Side-chain recognition between a nanobody and an EVE domain

The target is an EVE domain-containing protein from flowering plants (Mesangiospermae), possibly a single domain of it. All structures and outcomes here are computed, and none has been checked by experiment.

Target sequence: MGKEKQYWLLKTEPGEWSWDDQASNGGISNWDGVKNKQAQKNLKAMKLNDLCFFYHSGSNARRVVGVVTVVKEWYDEGGEGVVDVKAVGEMRRPLDLKELKGDEGLKGFQLFRQPRLSVVPVSKEVWERVCELGGGFEGDGKDDGGDDVDG

Starting nanobody: EVQLVESGGGLVQPGRSLTLSCAASGFISDYKLMGWYRQAPGKQRELVAAIVYGDIVYADSVKGRFTISRDNAKNSIYLQMNSLRPEDTALYYCALVVRLSPDPSRPPEAYWGQGTQVTVSS

In silico complex, binder last:
Amino acid sequence: MGKEKQYWLLKTEPGEWSWDDQASNGGISNWDGVKNKQAQKNLKAMKLNDLCFFYHSGSNARRVVGVVTVVKEWYDEGGEGVVDVKAVGEMRRPLDLKELKGDEGLKGFQLFRQPRLSVVPVSKEVWERVCELGGGFEGDGKDDGGDDVDG
Amino acid sequence: EVQLVESGGGLVQPGRSLTLSCAASGFISDYKLMGWYRQAPGKQRELVAAIVYGDIVYADSVKGRFTISRDNAKNSIYLQMNSLRPEDTALYYCALVVRLSPDPSRPPEAYWGQGTQVTVSS
């Protein structure tokens, strides 16, 4: 049951924590500050090596810009749930929210239905379609799990 | 609080080697991101080499010439610098990163050494 890679989307405002911030200092971050109960349940469901789209939120920045991977599963730090993520690479073409909403293959994308949720589950079908639209991401030929055949 | 002390800097001729050491007052095994940064006069501090959850990352400008390593038993981090060039001249800092948080209410938290000067001059 834990063999299937899971996919997620993490939201951040680029004025607070941008992709450039994430990619700096070895690409690591302690993904904390998640207060919403559903978002915390989603964090707790993450497994090592799961992949997450890195999504810039905010009125002028709404786009998928990169991919991170889970390097430490959920842990309690000072009464707050945290996961650690590491940058994998940029989308070869960043994808604006308008473009995503206009794609017929993305009707099931929870991003559209839960605009206030900062940790969003992503189905394998949606993950693959977003990657197809963006031309994939830097480092996708070196996936951690070695699942290139299935992905 | 962890204190970091760098050593091993100096003045060397181009093409020579130096080994930098960073001694920590606490266990470095508690940290998942550790490494070396450098800052040349008038420039921003830049990452040189890091160990990130066991993976090693190098700046492009030092790949093949520099090697980072650690010794958990001695709580020390090392940077072997071979084939030194004048553009490697900088103040070199080691760092242990505690927290890099996307939450704007939680500033980045890291321990830094005071630096060791490396000067490469013909």

Numbering runs sequentially along each chain, with no antibody scheme. In the starting design, the binder's CDR2 sits against target strand residues I28, V71, D84 and K86. Its CDR3 pairs backbone to backbone with target N30, rests against W17 and W31, and surrounds D32 with polar side chains. Binder L33 in CDR1 and Y37 in the framework meet target N25. This design is the first running best.

1. The first trial changes binder R to E at position 99 and P to K at position 104, both in CDR3. R99 lies against target N30 and forms salt bridges with D32 and E77, while P104 touches target E16. Of the two designs, the running best is predicted to be by far the better binder. The variant cannot be placed reliably. Repulsion between glutamate and the target's acids is plausible, but either mutation could be responsible.

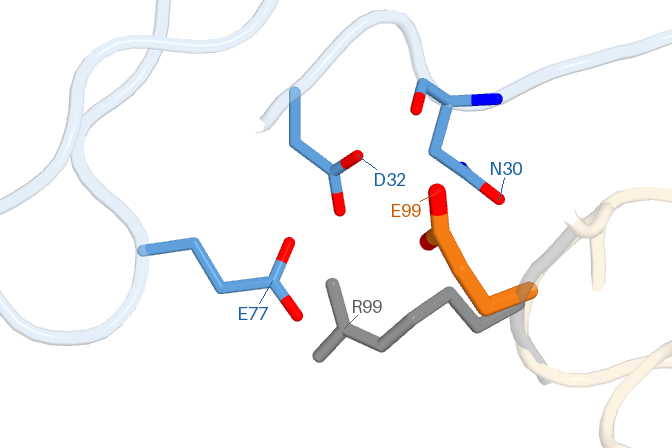
R to E at position 99 near target N30, D32 and E77, with the old side chain gray, the new one orange and target residues blue. In every panel, a dashed line is a polar contact in that particular model; the text counts only contacts that most of the models share.

2. R to K at position 99 keeps the positive charge that pairs with target D32 and E77. The variant is predicted to be strongly affinity-lowering, and no dependable binding mode emerges. In this version of CDR3, charge alone seems insufficient, perhaps because lysine cannot span several partners as arginine's broad guanidinium group does.

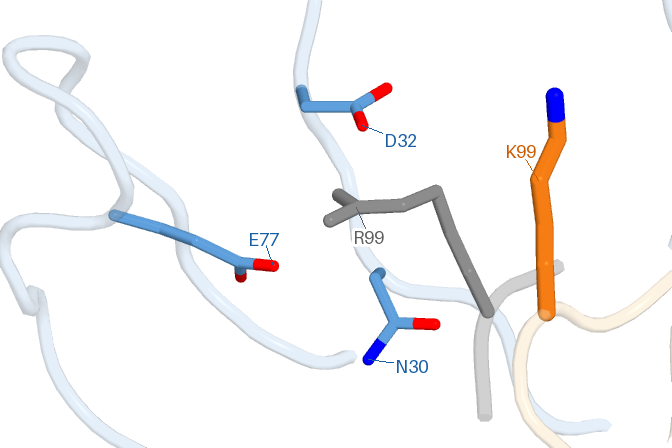
R to K at position 99, with target N30, D32 and E77.

3. Y to S at position 53 replaces a CDR2 residue that covers target I28, V71 and D84 and hydrogen-bonds to D84. On this prediction, the mutation would make binding much weaker. The variant's placement is uncertain, but serine is probably too short to cover the hydrophobic patch or bring its hydroxyl to the acid.

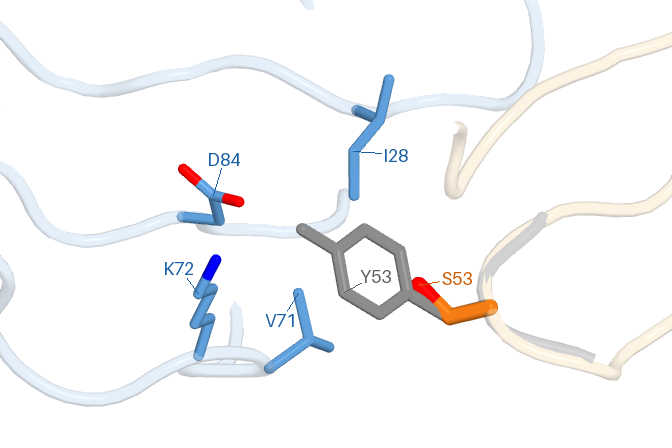
Y to S at position 53, with target I28, V71, K72 and D84.

4. V to K at position 52 is combined with Y to W at position 53. Binder V52 nestles against target G26, I28 and K86, beside the patch that the tyrosine covers. The computed effect on binding is severely detrimental, leaving no trustworthy complex. Lysine may repel target K86, and tryptophan may fit poorly, though their effects cannot be separated.

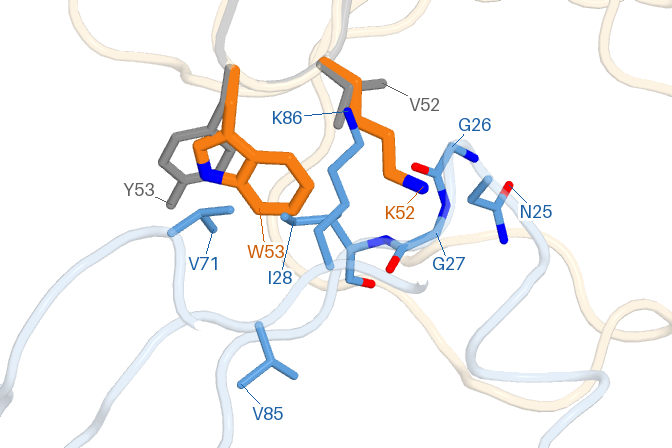
V to K at position 52 and Y to W at position 53, with target G26, I28, V71 and K86.

5. V to E at position 52 and P to Y at position 104 alter the valine against target G26, I28 and K86 and the proline against target E16. The prediction marks this as probably a far worse binder, with no settled orientation. Glutamate could in principle pair with target K86, but burying its charge or losing proline's rigidity may cost more.

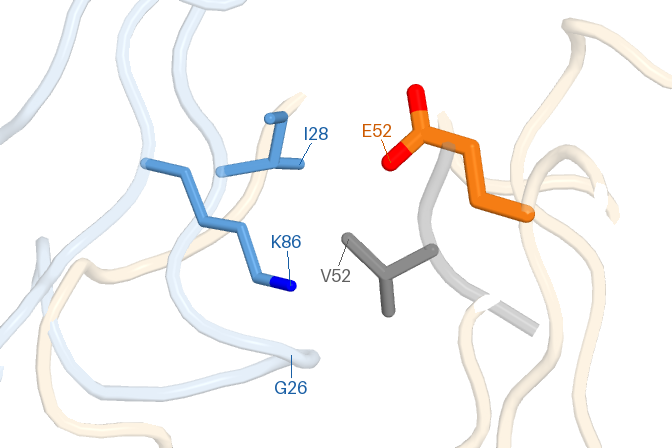
V to E at position 52, with target G26, I28 and K86.

6. V to N at position 52, alone, puts a neutral amide at the same contact with target G26, I28 and K86. Between this variant and the running best, predicted binding favors the running best by a wide margin. Although no reliable structure results, the likely lesson is that this spot prefers a nonpolar side chain.

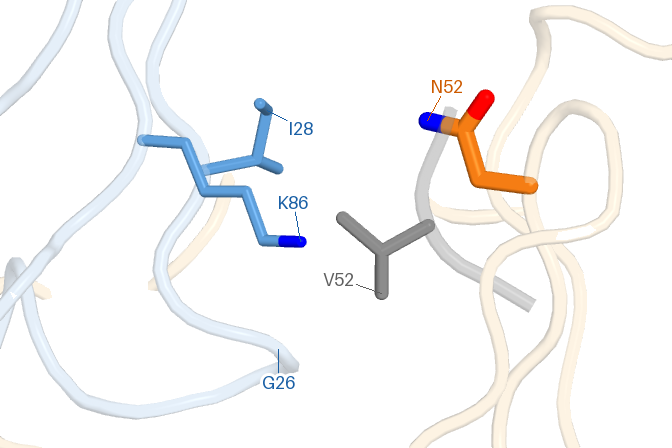
V to N at position 52, with target G26, I28 and K86.

7. L to M at position 100 accompanies R to N at position 106, both in CDR3. L100 touches target N25 and hydrogen-bonds through its backbone to N30, while R106 forms a salt bridge with target D32. The variant is predicted to be roughly affinity-preserving, and the running best stays. Methionine keeps the backbone bonds and adds target W17 and I28, and asparagine hydrogen-bonds to D32. The extra packing may offset lost salt bridges, including the one from binder R99 to target E77.

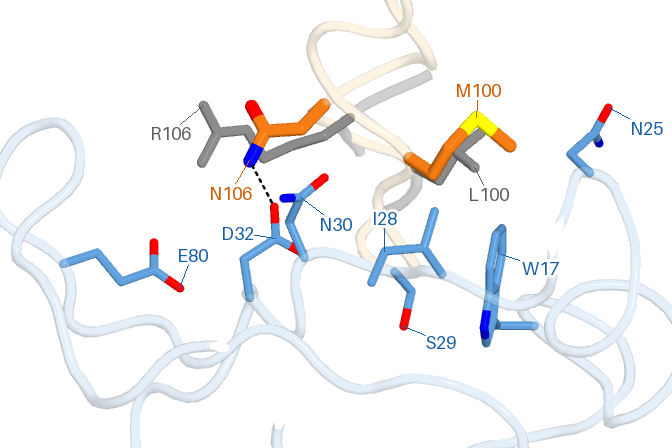
L to M at position 100 and R to N at position 106, with target W17, N25, I28, N30 and D32.

8. S to M at position 101 removes a CDR3 hydroxyl that hydrogen-bonds to target D32. As modelled, this would make binding far weaker, and the nanobody finds no convincing position. Methionine cannot donate that bond, and its length may also crowd the loop.

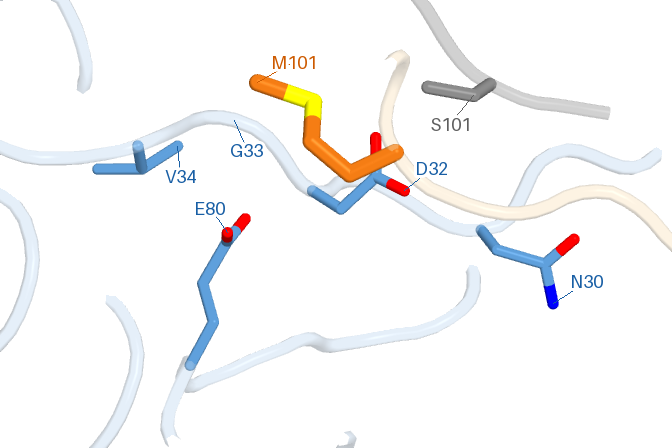
S to M at position 101, with target N30, D32, G33, V34 and E80.

9. L to S at position 33 comes with D to L at position 55. L33 touches target N25 and I28, and D55 in CDR2 forms a salt bridge with target K86. The predicted effect on binding is highly unfavorable, and the new contacts cannot be assigned. Lost packing, a lost charge pair or both could account for it.

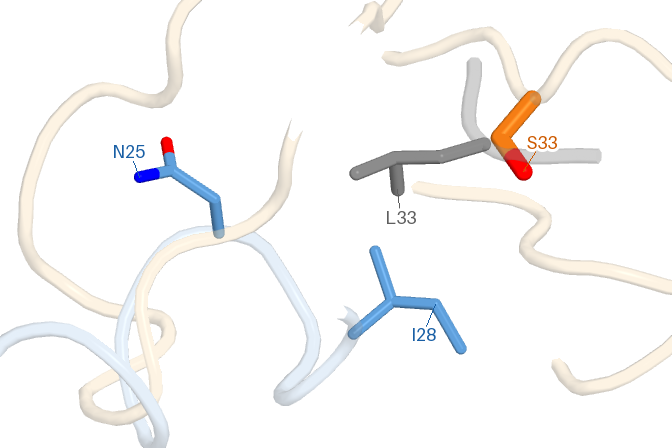
L to S at position 33, with target N25 and I28.

10. Y to G at position 53 and R to K at position 99 replace the ring over target I28, V71 and D84 and the arginine between target D32 and E77. By computation this is probably a much poorer binder, with no well-defined complex. That agrees with trials 2 and 3, where the lysine and the loss of the ring are each damaging alone.

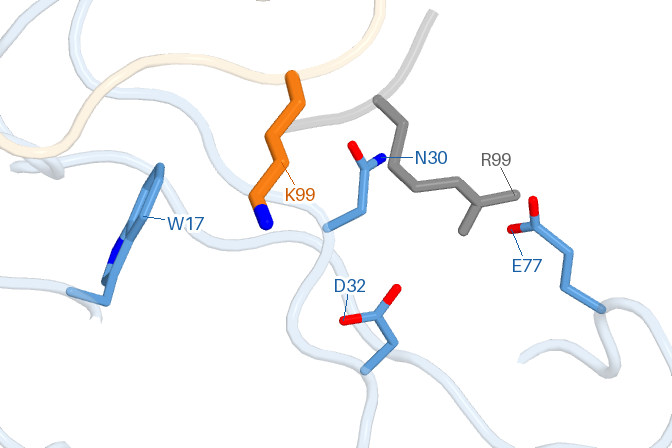
R to K at position 99, with target W17, N30, D32 and E77.

11. L to V at position 100 is paired with D to H at position 103. The leucine meets target N25 and N30, while D103 in CDR3 touches target G33 and lies near the similarly charged D32. Of the two designs, the variant is the better predicted binder, and it becomes the running best. V100 keeps the backbone bonds to target N30 and settles against W17, I28 and S29. H103 contacts target D32 and G33 and hydrogen-bonds to the D32 backbone. Relief of repulsion and altered packing may both contribute.

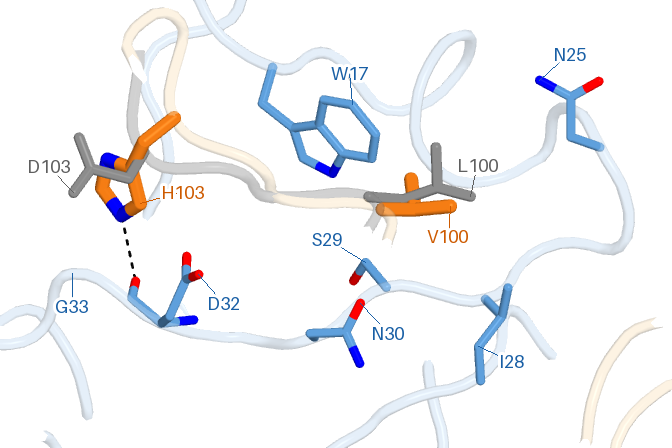
L to V at position 100 and D to H at position 103, with target W17, I28, S29, N30, D32 and G33.

12. P to V at position 102 changes the CDR3 residue resting on target W17 and W31. The variant is predicted to be affinity-enhancing and is carried forward. Valine retains both tryptophan contacts and gains a backbone hydrogen bond to target D32. A likely reason is that valine offers the backbone NH that proline lacks while remaining compact and nonpolar.

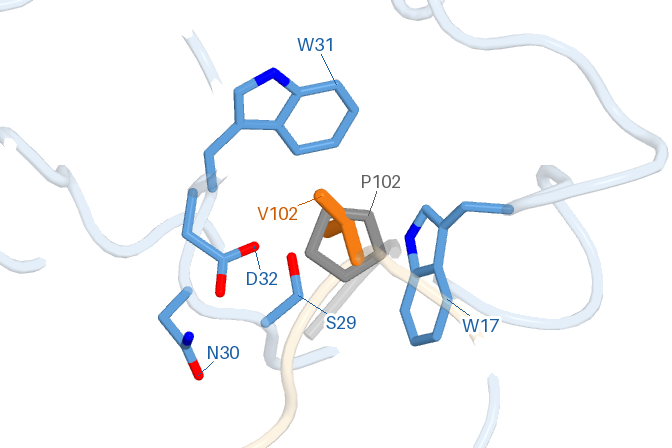
P to V at position 102, with target W17, W31 and D32.

13. K to W at position 32 alters CDR1. In the running best, this lysine lies near the positive target K72, hydrogen-bonds to Y75 and forms a salt bridge with D84. On this prediction, binding would be far weaker. Tryptophan makes no lasting contact, and binder Y53 loses its packing against target D84, although binder Y31 now touches target K72. The lysine's polar bonds appear to outweigh the nearby like charge.

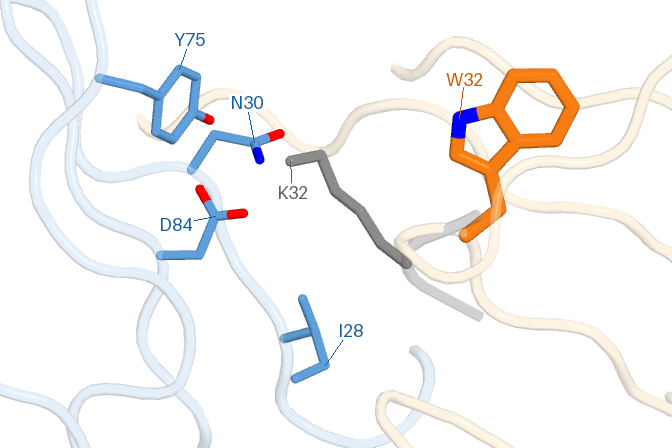
K to W at position 32, with target I28, N30, Y75 and D84.

14. V to I at position 52 joins R to A at position 99. Here V52 lies against target I28 and K86, and R99 only grazes target N30 and E77. The computed effect on binding is about neutral, and neither mutation is kept. Isoleucine brushes target G26, I28 and K86, alanine brushes N30, and binder D55 loses its salt bridge. Unless the mutations offset each other, arginine seems to matter less in the revised CDR3 than in the original.

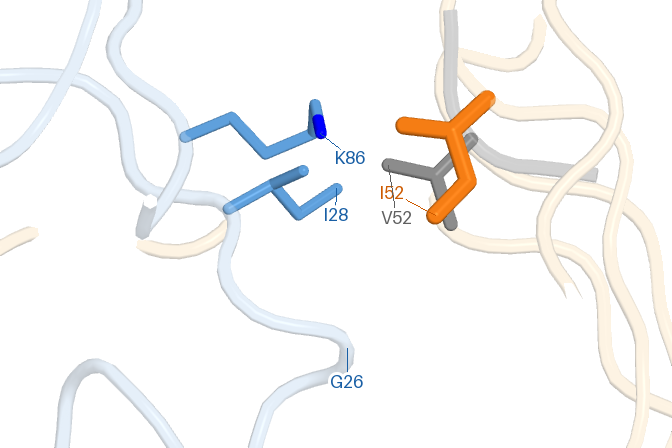
V to I at position 52, with target G26, I28 and K86.

15. D to Q at position 55 neutralizes the acid paired with target K86. The prediction points to a probably worse binder, and the running best stands. Glutamine makes only glancing contact with that lysine, and binder framework residue L47 parts from target N25. A neutral amide seems a poor substitute for the salt bridge.

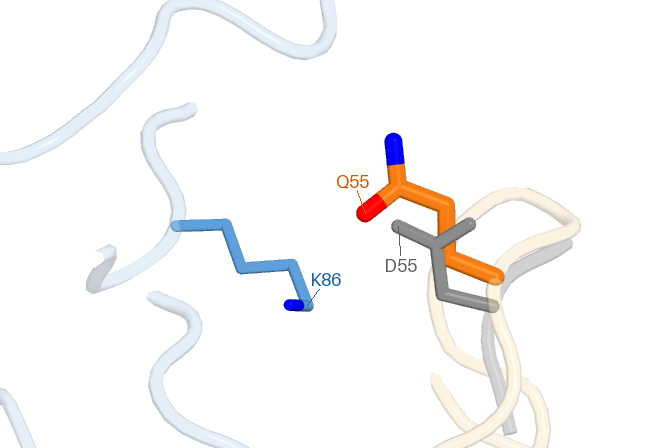
D to Q at position 55, with target K86.

16. I to P at position 28 comes with H to R at position 103. Binder I28 in CDR1 has no persistent target contact, while H103 touches target D32 and G33 and bonds to the D32 backbone. The better predicted binder of the two is the variant, which becomes the running best. R103 keeps the packing and pairs with target E80, despite nearby K35, as binder R106 gives up its own bridge to E80. P28 makes no stable contact, but binder D30 gains a salt bridge with target K72. The gain may come from arginine's reach, a reshaped CDR1 or both.

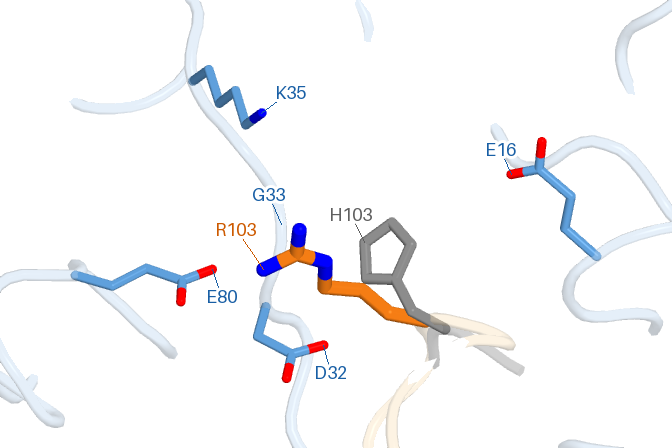
H to R at position 103, with target D32, G33, K35 and E80.

The best design overall is that of trial 16, predicted to bind far better than the start through a confidently modelled interface. It differs from the start by carrying P28, V100, V102 and R103.

Final sequence: EVQLVESGGGLVQPGRSLTLSCAASGFPSDYKLMGWYRQAPGKQRELVAAIVYGDIVYADSVKGRFTISRDNAKNSIYLQMNSLRPEDTALYYCALVVRVSVRPSRPPEAYWGQGTQVTVSS

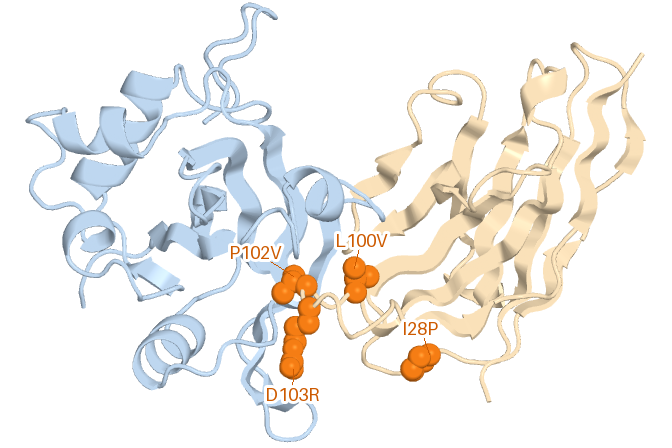
The final complex, with the target pale blue, the binder pale orange and side chains that differ from the start as orange spheres.

Against the target's strands, the predictions favor nonpolar packing bordered by charge pairs. That means an aliphatic residue at binder position 52, tyrosine at 53 over target I28 and V71, lysine at 32 for target Y75 and D84, and aspartate at 55 for target K86.

In CDR3, they favor a nonpolar residue at 100 with its backbone paired to target N30, serine at 101 for target D32, and valine at 102 against target W17 and W31. The better designs carry histidine or arginine in place of the acid at 103, though neither is tested alone. Arginine at 99 is the safer choice, but its importance appears to depend on the surrounding loop.

The predictions argue against polar or charged side chains at binder position 52, loss of the ring at 53, bulky nonpolar replacements at 32 or 101, and removal of the charge at 55.